# Side-chain replacements in a nanobody against a Rhodovarius DUF3293 protein

The target was a DUF3293 domain-containing protein from Rhodovarius sp., possibly a single domain of it.

Target sequence: MRPALERVFRASAYHVDGRLLRVGRRPLWPGPPAVLLTAHNPHSRRHPPGWNARMLRALDAALRRNPWREAESGQGAWLEIQRLVEMDARAGLVLARRFRQNAVLVLKRHQPPILVILVRAP

Starting nanobody, numbered sequentially rather than by an antibody scheme: DVQLQESGGGLVQAGGSLRLSCAASGSDISDYIVGWWRQAPGKEREFVARIYYPSSTRLADSVKGRFTISIDSAENTLALQMNRLKPEDTAVYYCFAIDNRRYWGQGTQVTVSS

Predicted structure:
Amino acid sequence: MRPALERVFRASAYHVDGRLLRVGRRPLWPGPPAVLLTAHNPHSRRHPPGWNARMLRALDAALRRNPWREAESGQGAWLEIQRLVEMDARAGLVLARRFRQNAVLVLKRHQPPILVILVRAP
Amino acid sequence: DVQLQESGGGLVQAGGSLRLSCAASGSDISDYIVGWWRQAPGKEREFVARIYYPSSTRLADSVKGRFTISIDSAENTLALQMNRLKPEDTAVYYCFAIDNRRYWGQGTQVTVSS
Repeated sequence: MRPALERVFRASAYHVDGRLLRVGRRPLWPGPPAVLLTAHNPHSRRHPPGWNARMLRALDAALRRNPWREAESGQGAWLEIQRLVEMDARAGLVLARRFRQNAVLVLKRHQPPILVILVRAP
Repeated sequence: DVQLQESGGGLVQAGGSLRLSCAASGSDISDYIVGWWRQAPGKEREFVARIYYPSSTRLADSVKGRFTISIDSAENTLALQMNRLKPEDTAVYYCFAIDNRRYWGQGTQVTVSS
């Protein structure tokens, strides 16, 4: 992941379960272990119109046995749809890699949100 | 790519209602995060609401309970129903759509008189 993109992820606002969260900052996550997953913009590459919607549906199908709630990440006028999924971080990272995500937000009880980088810049 | 055209702006008395519409062409609106931002004179742009089809919504705290956002997928349009309007709601309202790019409409003026 390019350093400029990592800075964007770290500066983003995450609207999660009615809360506004930021990487490494308060408020702390009060819930069970969880991750934010998306299928939008795999490896942050541009794709044809409708690709993000199709990949999000594929993620939802992969989560059919894992109840999820909607979340969102954004910076300025930019937004991405996320799925808040109660699962351990390892399971979340496997899915994030399957959907070619550069990073994933990991939530642990009474901790600030943690950004886990899956793809480093060369 | 998607083209966005807003309509429905105008002058309305405080307490009144107005319905904004955003027609999308060139692509299926249901494939995008779509919504509204607004900008009052001398102020920064302010998020109003967004929807991701079919029913995933978020509204700004300042408009919750008064505004409703919806998609008509058959007509390929986005709507913002604005009720109990206040002078503070006076702004240019911009439709937006997001997938791998951001798209904006030209804006429509809403003026709420006291």

Every structure and outcome here was computed, and none was measured.

## F96H

The first mutant changed F96 in the nanobody's CDR3, which rested against target L79. With the starting design as the current lead, the predicted binding outcome for F96H was a large loss. The mutant could not be placed reliably on the target. Histidine is smaller and more polar than phenylalanine, and probably made a poor partner for leucine.

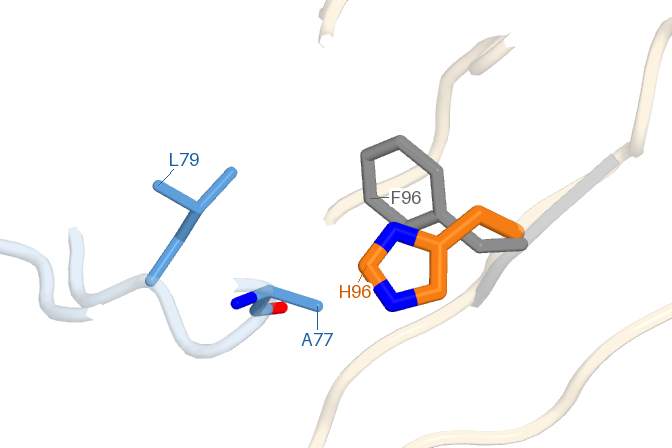
F96H is overlaid on the earlier pose near target A77 and L79, with the old side chain gray, the new one orange and target residues blue. Here and below, any dashes link polar atoms that lie close in one sampled model; only those that persist from model to model count as bonds in the text.

## S27L/S56L/R101P

In CDR1, S27 grazed target P49. S56 in CDR2 hydrogen-bonded to target E70, and R101 in CDR3 lay near the like-charged target R46. Relative to the current lead, S27L/S56L/R101P was predicted to be highly detrimental to binding. No dependable complex emerged. Leucine cannot replace serine's hydrogen bond, and proline may have distorted CDR3, but the individual effects could not be separated.

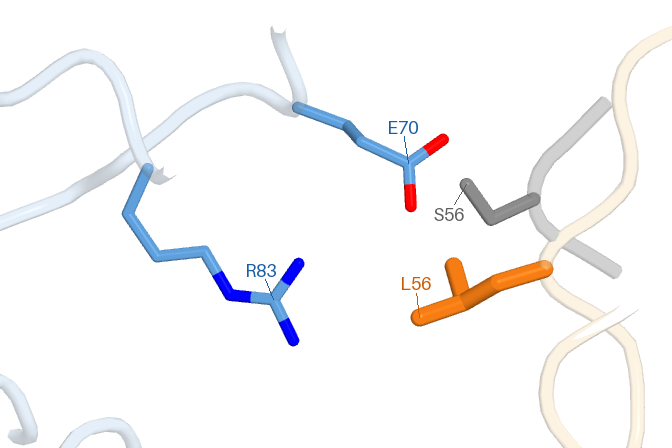
S56L is shown with target E70 and R83.

## I33V/R58H/I98G

The nanobody's I33 lay against target L79, E80 and I81, and its I98 against target W78 and L79. Its R58 touched target H15 and formed a salt bridge with target E72. In the models, I33V/R58H/I98G looked like a far worse binder than the current lead, and its position on the target was uncertain. Every replacement shortened a contacting side chain, plausibly sacrificing both hydrophobic burial and charge pairing.

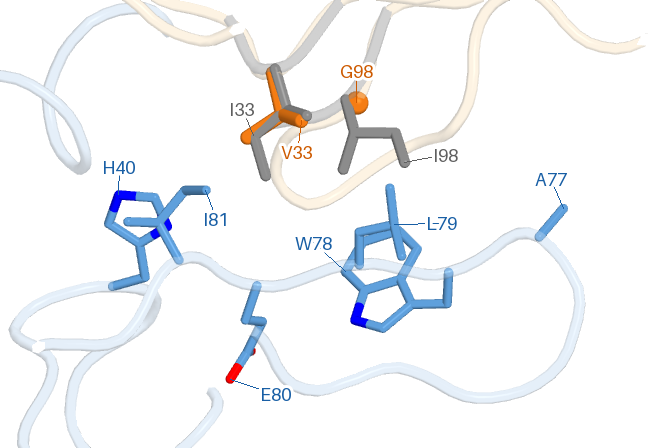
I33V and I98G are overlaid on the earlier pose beside target H40 and A77 through I81.

## D31H/I98V

D31 in CDR1 touched target G50 and A53, while I98 in CDR3 covered target W78 and L79. Against the current lead, the computed binding outcome for D31H/I98V was a gain, and this mutant became the lead.

The new H31 sat against target P49 and G50, and V98 kept contact only with target W78. Elsewhere, the nanobody's D1 gained a salt bridge to target R46, while its R50 lost one to target E70. A histidine ring may suit the proline-glycine surface better than a carboxylate, although neither replacement was tested alone.

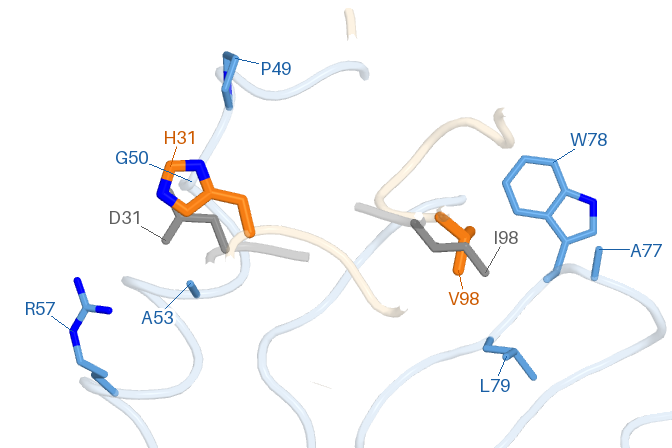
D31H and I98V are shown with target P49, G50, A53, W78 and L79.

## F96W

Here the nanobody's F96, the neighbor of target L79, became tryptophan. F96W was predicted to benefit binding relative to the current lead and was carried forward.

W96 retained the contact with target L79, reached target A77 and hydrogen-bonded to that residue's backbone. Tryptophan offers a ring NH together with a broad nonpolar face. Histidine also has an NH but had fared badly, suggesting that hydrophobic ring surface was the more basic requirement.

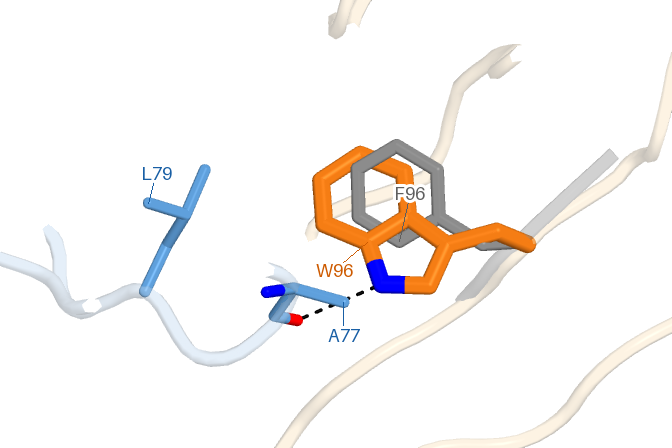
F96W is shown with target A77 and L79.

## I33V/S56G

This mutant trimmed the nanobody's I33, which met target L79 through I81, and removed the S56 hydroxyl that bonded to target E70. I33V/S56G looked, computationally, like a much poorer binder than the current lead, and no trustworthy binding mode was found. Reduced hydrophobic contact, the missing hydrogen bond or a more flexible CDR2 could each have contributed.

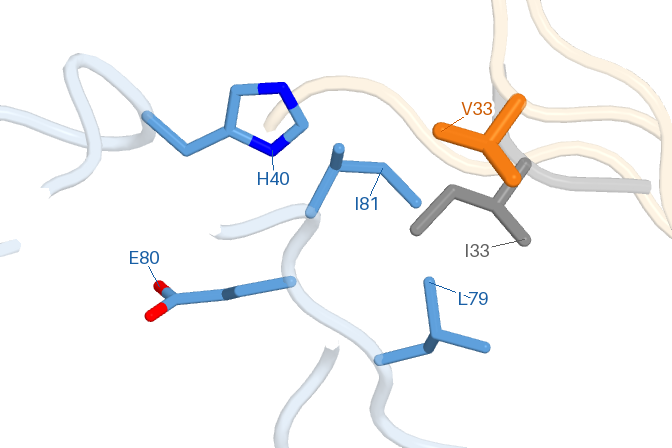
I33V is shown with target H40, L79, E80 and I81.

## V98M

The nanobody's V98, which touched target W78, was lengthened to methionine. Compared with the current lead, the predicted binding outcome for V98M was a loss.

M98 still met target W78. However, the nanobody's H31 lost a hydrogen bond to the backbone of target G50, and its N100 lost contact with target R46. The longer, flexible side chain may have unsettled the surrounding loops without finding a new partner.

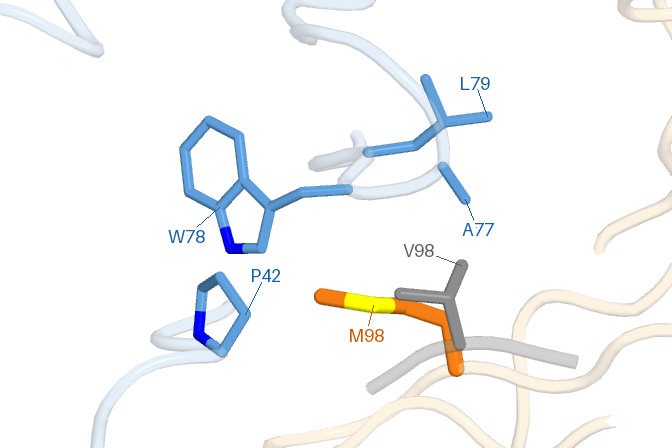
V98M is shown with target P42, A77, W78 and L79.

## R50G

R50 in CDR2 formed a salt bridge with target E72 and lay against target L79. R50G was expected to harm binding severely relative to the current lead, and the models gave no convincing complex. Arginine can pair its charged tip with a carboxylate while its aliphatic stem covers a hydrophobic neighbor. Glycine does neither, which probably explained the result.

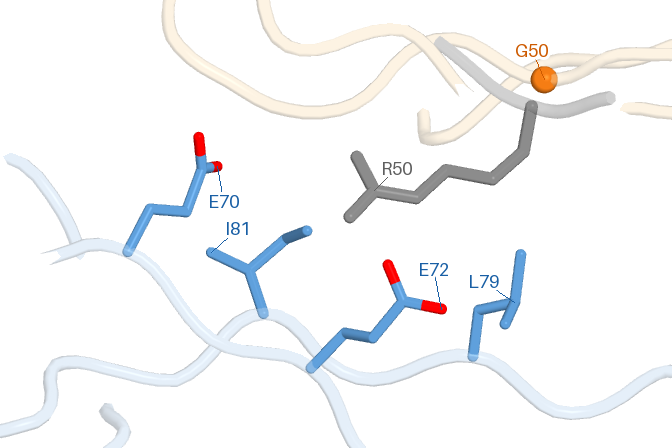
R50G is shown with target E70, E72, L79 and I81.

## I29V/W96F/R102V

I29 in CDR1 had no persistent target contact. In CDR3, W96 touched target A77 and L79 and bonded to the A77 backbone, while R102 lay against target A77 and W78. In the models, I29V/W96F/R102V looked like a better binder than the current lead, and it took over that role.

V29 also made no lasting contact, F96 touched only target L79, and V102 kept arginine's partners. The nanobody's V98 gained contact with target L79, while its N100 lost a hydrogen bond to the backbone of target R45. Valine may suit the nonpolar alanine-tryptophan surface better than arginine, but no single replacement could be credited. The hydrogen bond from W96 was apparently dispensable in this combination.

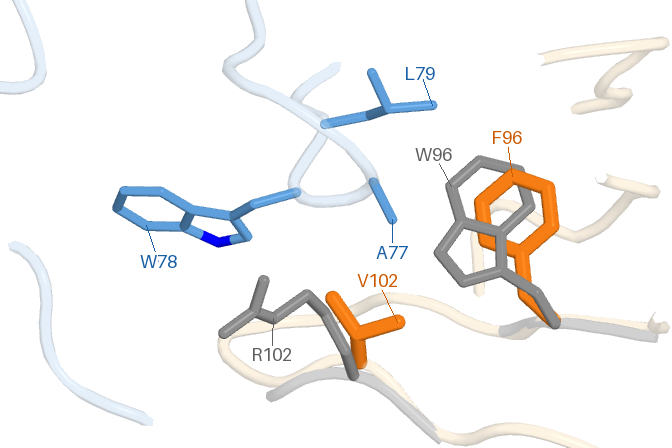
W96F and R102V are shown with target A77, W78 and L79.

## Y52G/V102T

Y52 in CDR2 nestled against target H40, L56 and I81, and V102 in CDR3 against target A77 and W78. The predicted binding outcome for Y52G/V102T, set against the current lead, was a large loss.

G52 had no stable partner, T102 only brushed target A77 and W78, and the nanobody shifted. Its Y53 found target R57 and D60, and its P54 found target L56, but its H31, I33 and W37 all lost interactions. Removing the ring probably left a gap, and threonine put a hydroxyl on a nonpolar patch. The new contacts evidently did not compensate.

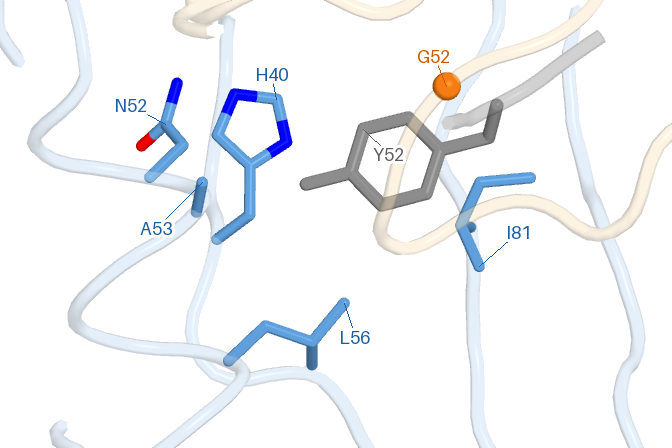
Y52G is shown with target H40, N52, A53, L56 and I81.

## Y52R/Y103F

This mutant replaced the nanobody's Y52, beside target H40, L56 and I81, and its Y103, which hydrogen-bonded to target R46. Relative to the current lead, Y52R/Y103F was predicted to be strongly detrimental to binding, and its placement remained unresolved. Arginine brought charge to a largely hydrophobic site, while phenylalanine lacked the bonding hydroxyl. Either could have been costly.

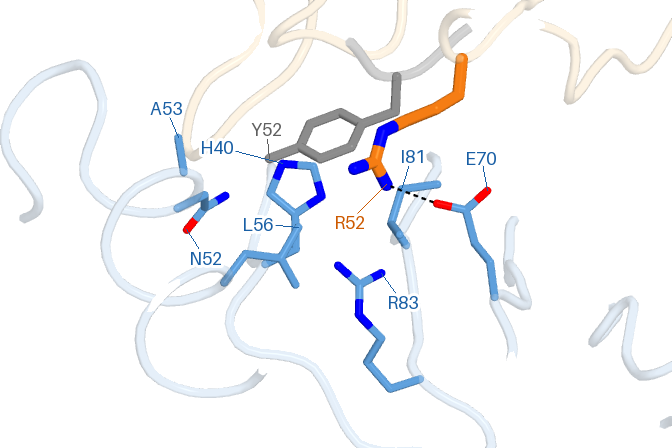
Y52R is shown with target residues including H40, L56, E70, I81 and R83.

## R58Y/V98I

The nanobody's R58 touched target H15 and paired with target E72, while its V98 contacted target W78 and L79. R58Y/V98I looked like a far weaker binder than the current lead in the predictions, with no reliable docked arrangement. Tyrosine cannot form a salt bridge, and isoleucine had been compatible with a complex in the starting design. That made R58Y the likelier cause, though it was not isolated.

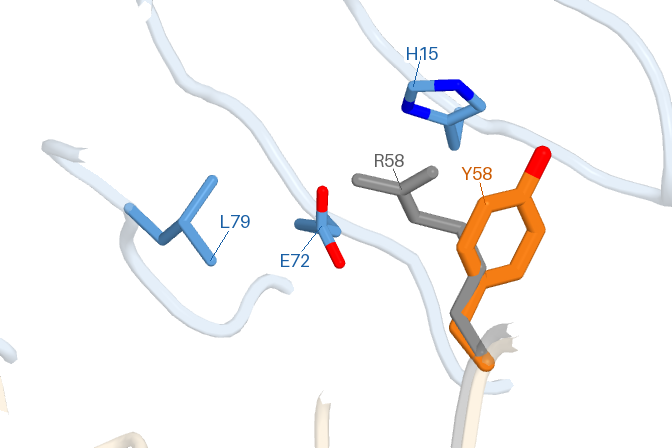
R58Y is overlaid on the earlier pose near target H15, E72 and L79.

## S30D/Y103N

S30 in CDR1 only skimmed target A53, whereas Y103 in CDR3 hydrogen-bonded to target R46. Judged against the current lead, the computed binding outcome for S30D/Y103N was a loss.

Neither new residue held a target contact. The nanobody's N100 picked up target H47, but its D1 lost the salt bridge to target R46, and its H31 lost both the contact with target P49 and the bond to target G50. Asparagine was probably too short to reach the arginine, and the added aspartate may have disturbed CDR1.

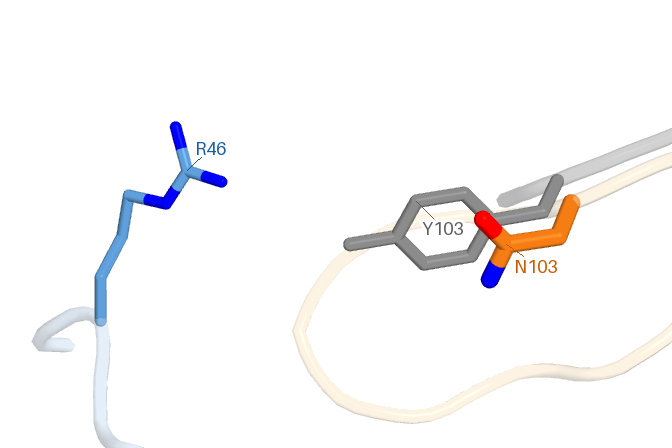
Y103N is shown with target R46.

## Y32W/V98M/D99Q

The nanobody's Y32 lightly touched target P49, and its V98 met target W78 and L79. Its D99 made a salt bridge with target R46 and a backbone hydrogen bond to target N41. Y32W/V98M/D99Q was expected to be very harmful to binding compared with the current lead.

W32 found no steady partner, M98 kept valine's partners, and Q99 made only glancing contacts. The nanobody's D1 salt bridge disappeared, as did its H31 interactions with target P49 and G50. Losing the negative charge beside target R46 plausibly added to the penalty already predicted for V98M alone.

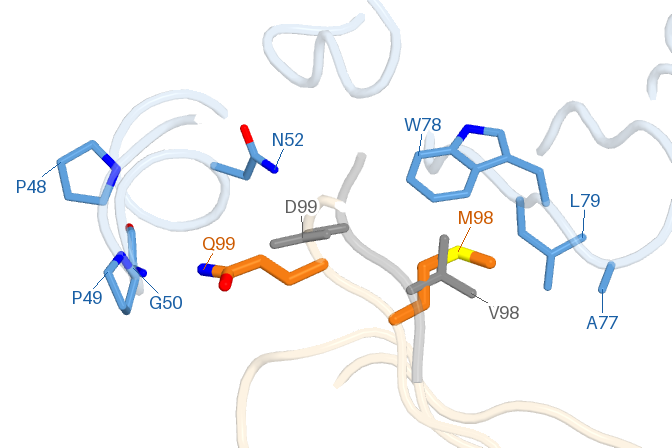
D99Q and V98M are shown with target P48, P49, G50, N52, W78 and L79.

## H31E/V98I/D99W

The nanobody's H31 lay against target P49 and G50 and bonded to the G50 backbone. Its V98 touched target W78 and L79, and its D99 engaged target N41 and R46. In the models, H31E/V98I/D99W looked like a much worse binder than the current lead.

E31 preserved the interactions with target G50 but left target P49, which W99 now touched. I98 kept valine's partners. The nanobody's D1 and R101 parted from target R46, and its Y52 from target H40. Both mutants lacking D99 thus lost charge pairing with target R46, suggesting a role for the aspartate, although both carried other replacements.

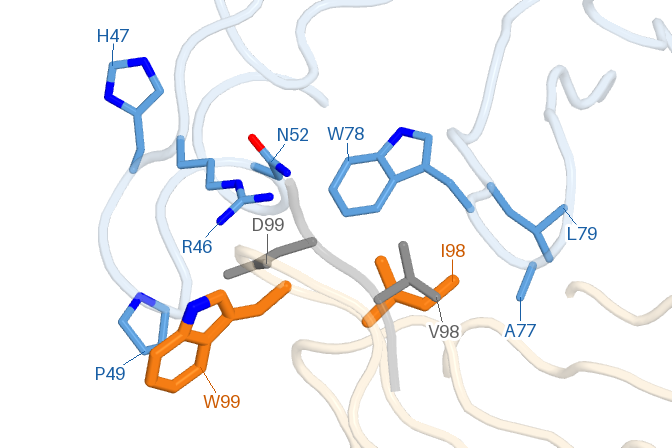
D99W and V98I are shown with target R46, H47, P49, W78 and L79.

## R50S

The nanobody's R50, paired with target E72 and resting on target L79, became serine. With the current lead as the reference, the predicted binding outcome for R50S was a large loss, and no credible complex was obtained. Since serine fared as badly as glycine, the earlier loss was probably more than a matter of backbone flexibility. The site appeared to need arginine's reach, its charge or both.

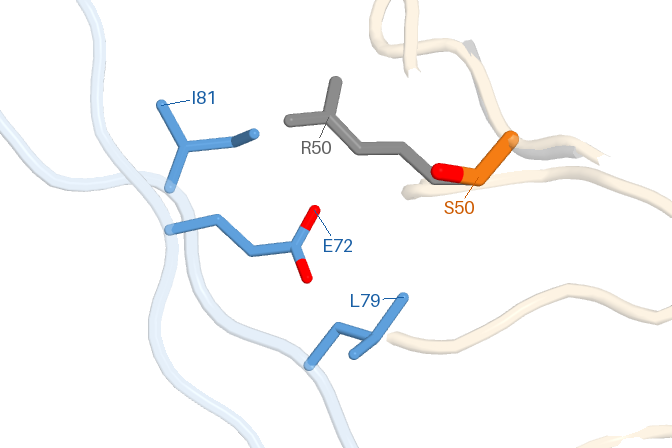
R50S is overlaid on the earlier pose near target E72, L79 and I81.

## The resulting design

The best design overall came from the I29V/W96F/R102V mutant and differed from the start by I29V/D31H/I98V/R102V. It was predicted to bind far better than the starting nanobody, with a confidently modelled interface.

Final sequence: DVQLQESGGGLVQAGGSLRLSCAASGSDVSHYIVGWWRQAPGKEREFVARIYYPSSTRLADSVKGRFTISIDSAENTLALQMNRLKPEDTAVYYCFAVDNRVYWGQGTQVTVSS

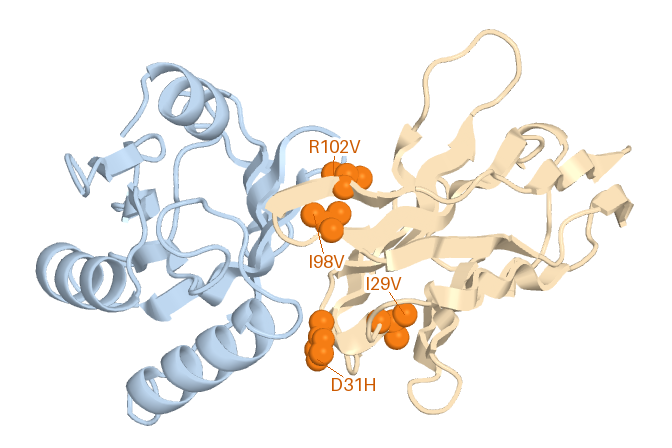
The whole final complex is shown with the target pale blue, the nanobody pale orange and the side chains that differ from the start as orange spheres.

## What this target wants from a binder

The predictions favored hydrophobic cover over target G76 through I81, supplied by the nanobody's I33, W37, F96, V98, V102 and W104. Its position 96 accepted phenylalanine or tryptophan, and compact valines suited 98 and 102. The nanobody's Y52 extended this cover to target H40 and L56.

Around that core, the models favored complementary polar groups. The nanobody's R50 and R58 paired with target E72, and its S56 bonded to target E70. Its D1, D99 and Y103 engaged target R46, while its H31 fitted against target P49 and G50.

The clearest things to avoid, according to predictions for single replacements, were a small residue at nanobody position 50, histidine at 96 and methionine at 98. Combined replacements also argued, less directly, against shrinking the nanobody's I33, replacing its Y52, or removing the charged and hydrogen-bonding groups at its positions 56, 58, 99 and 103.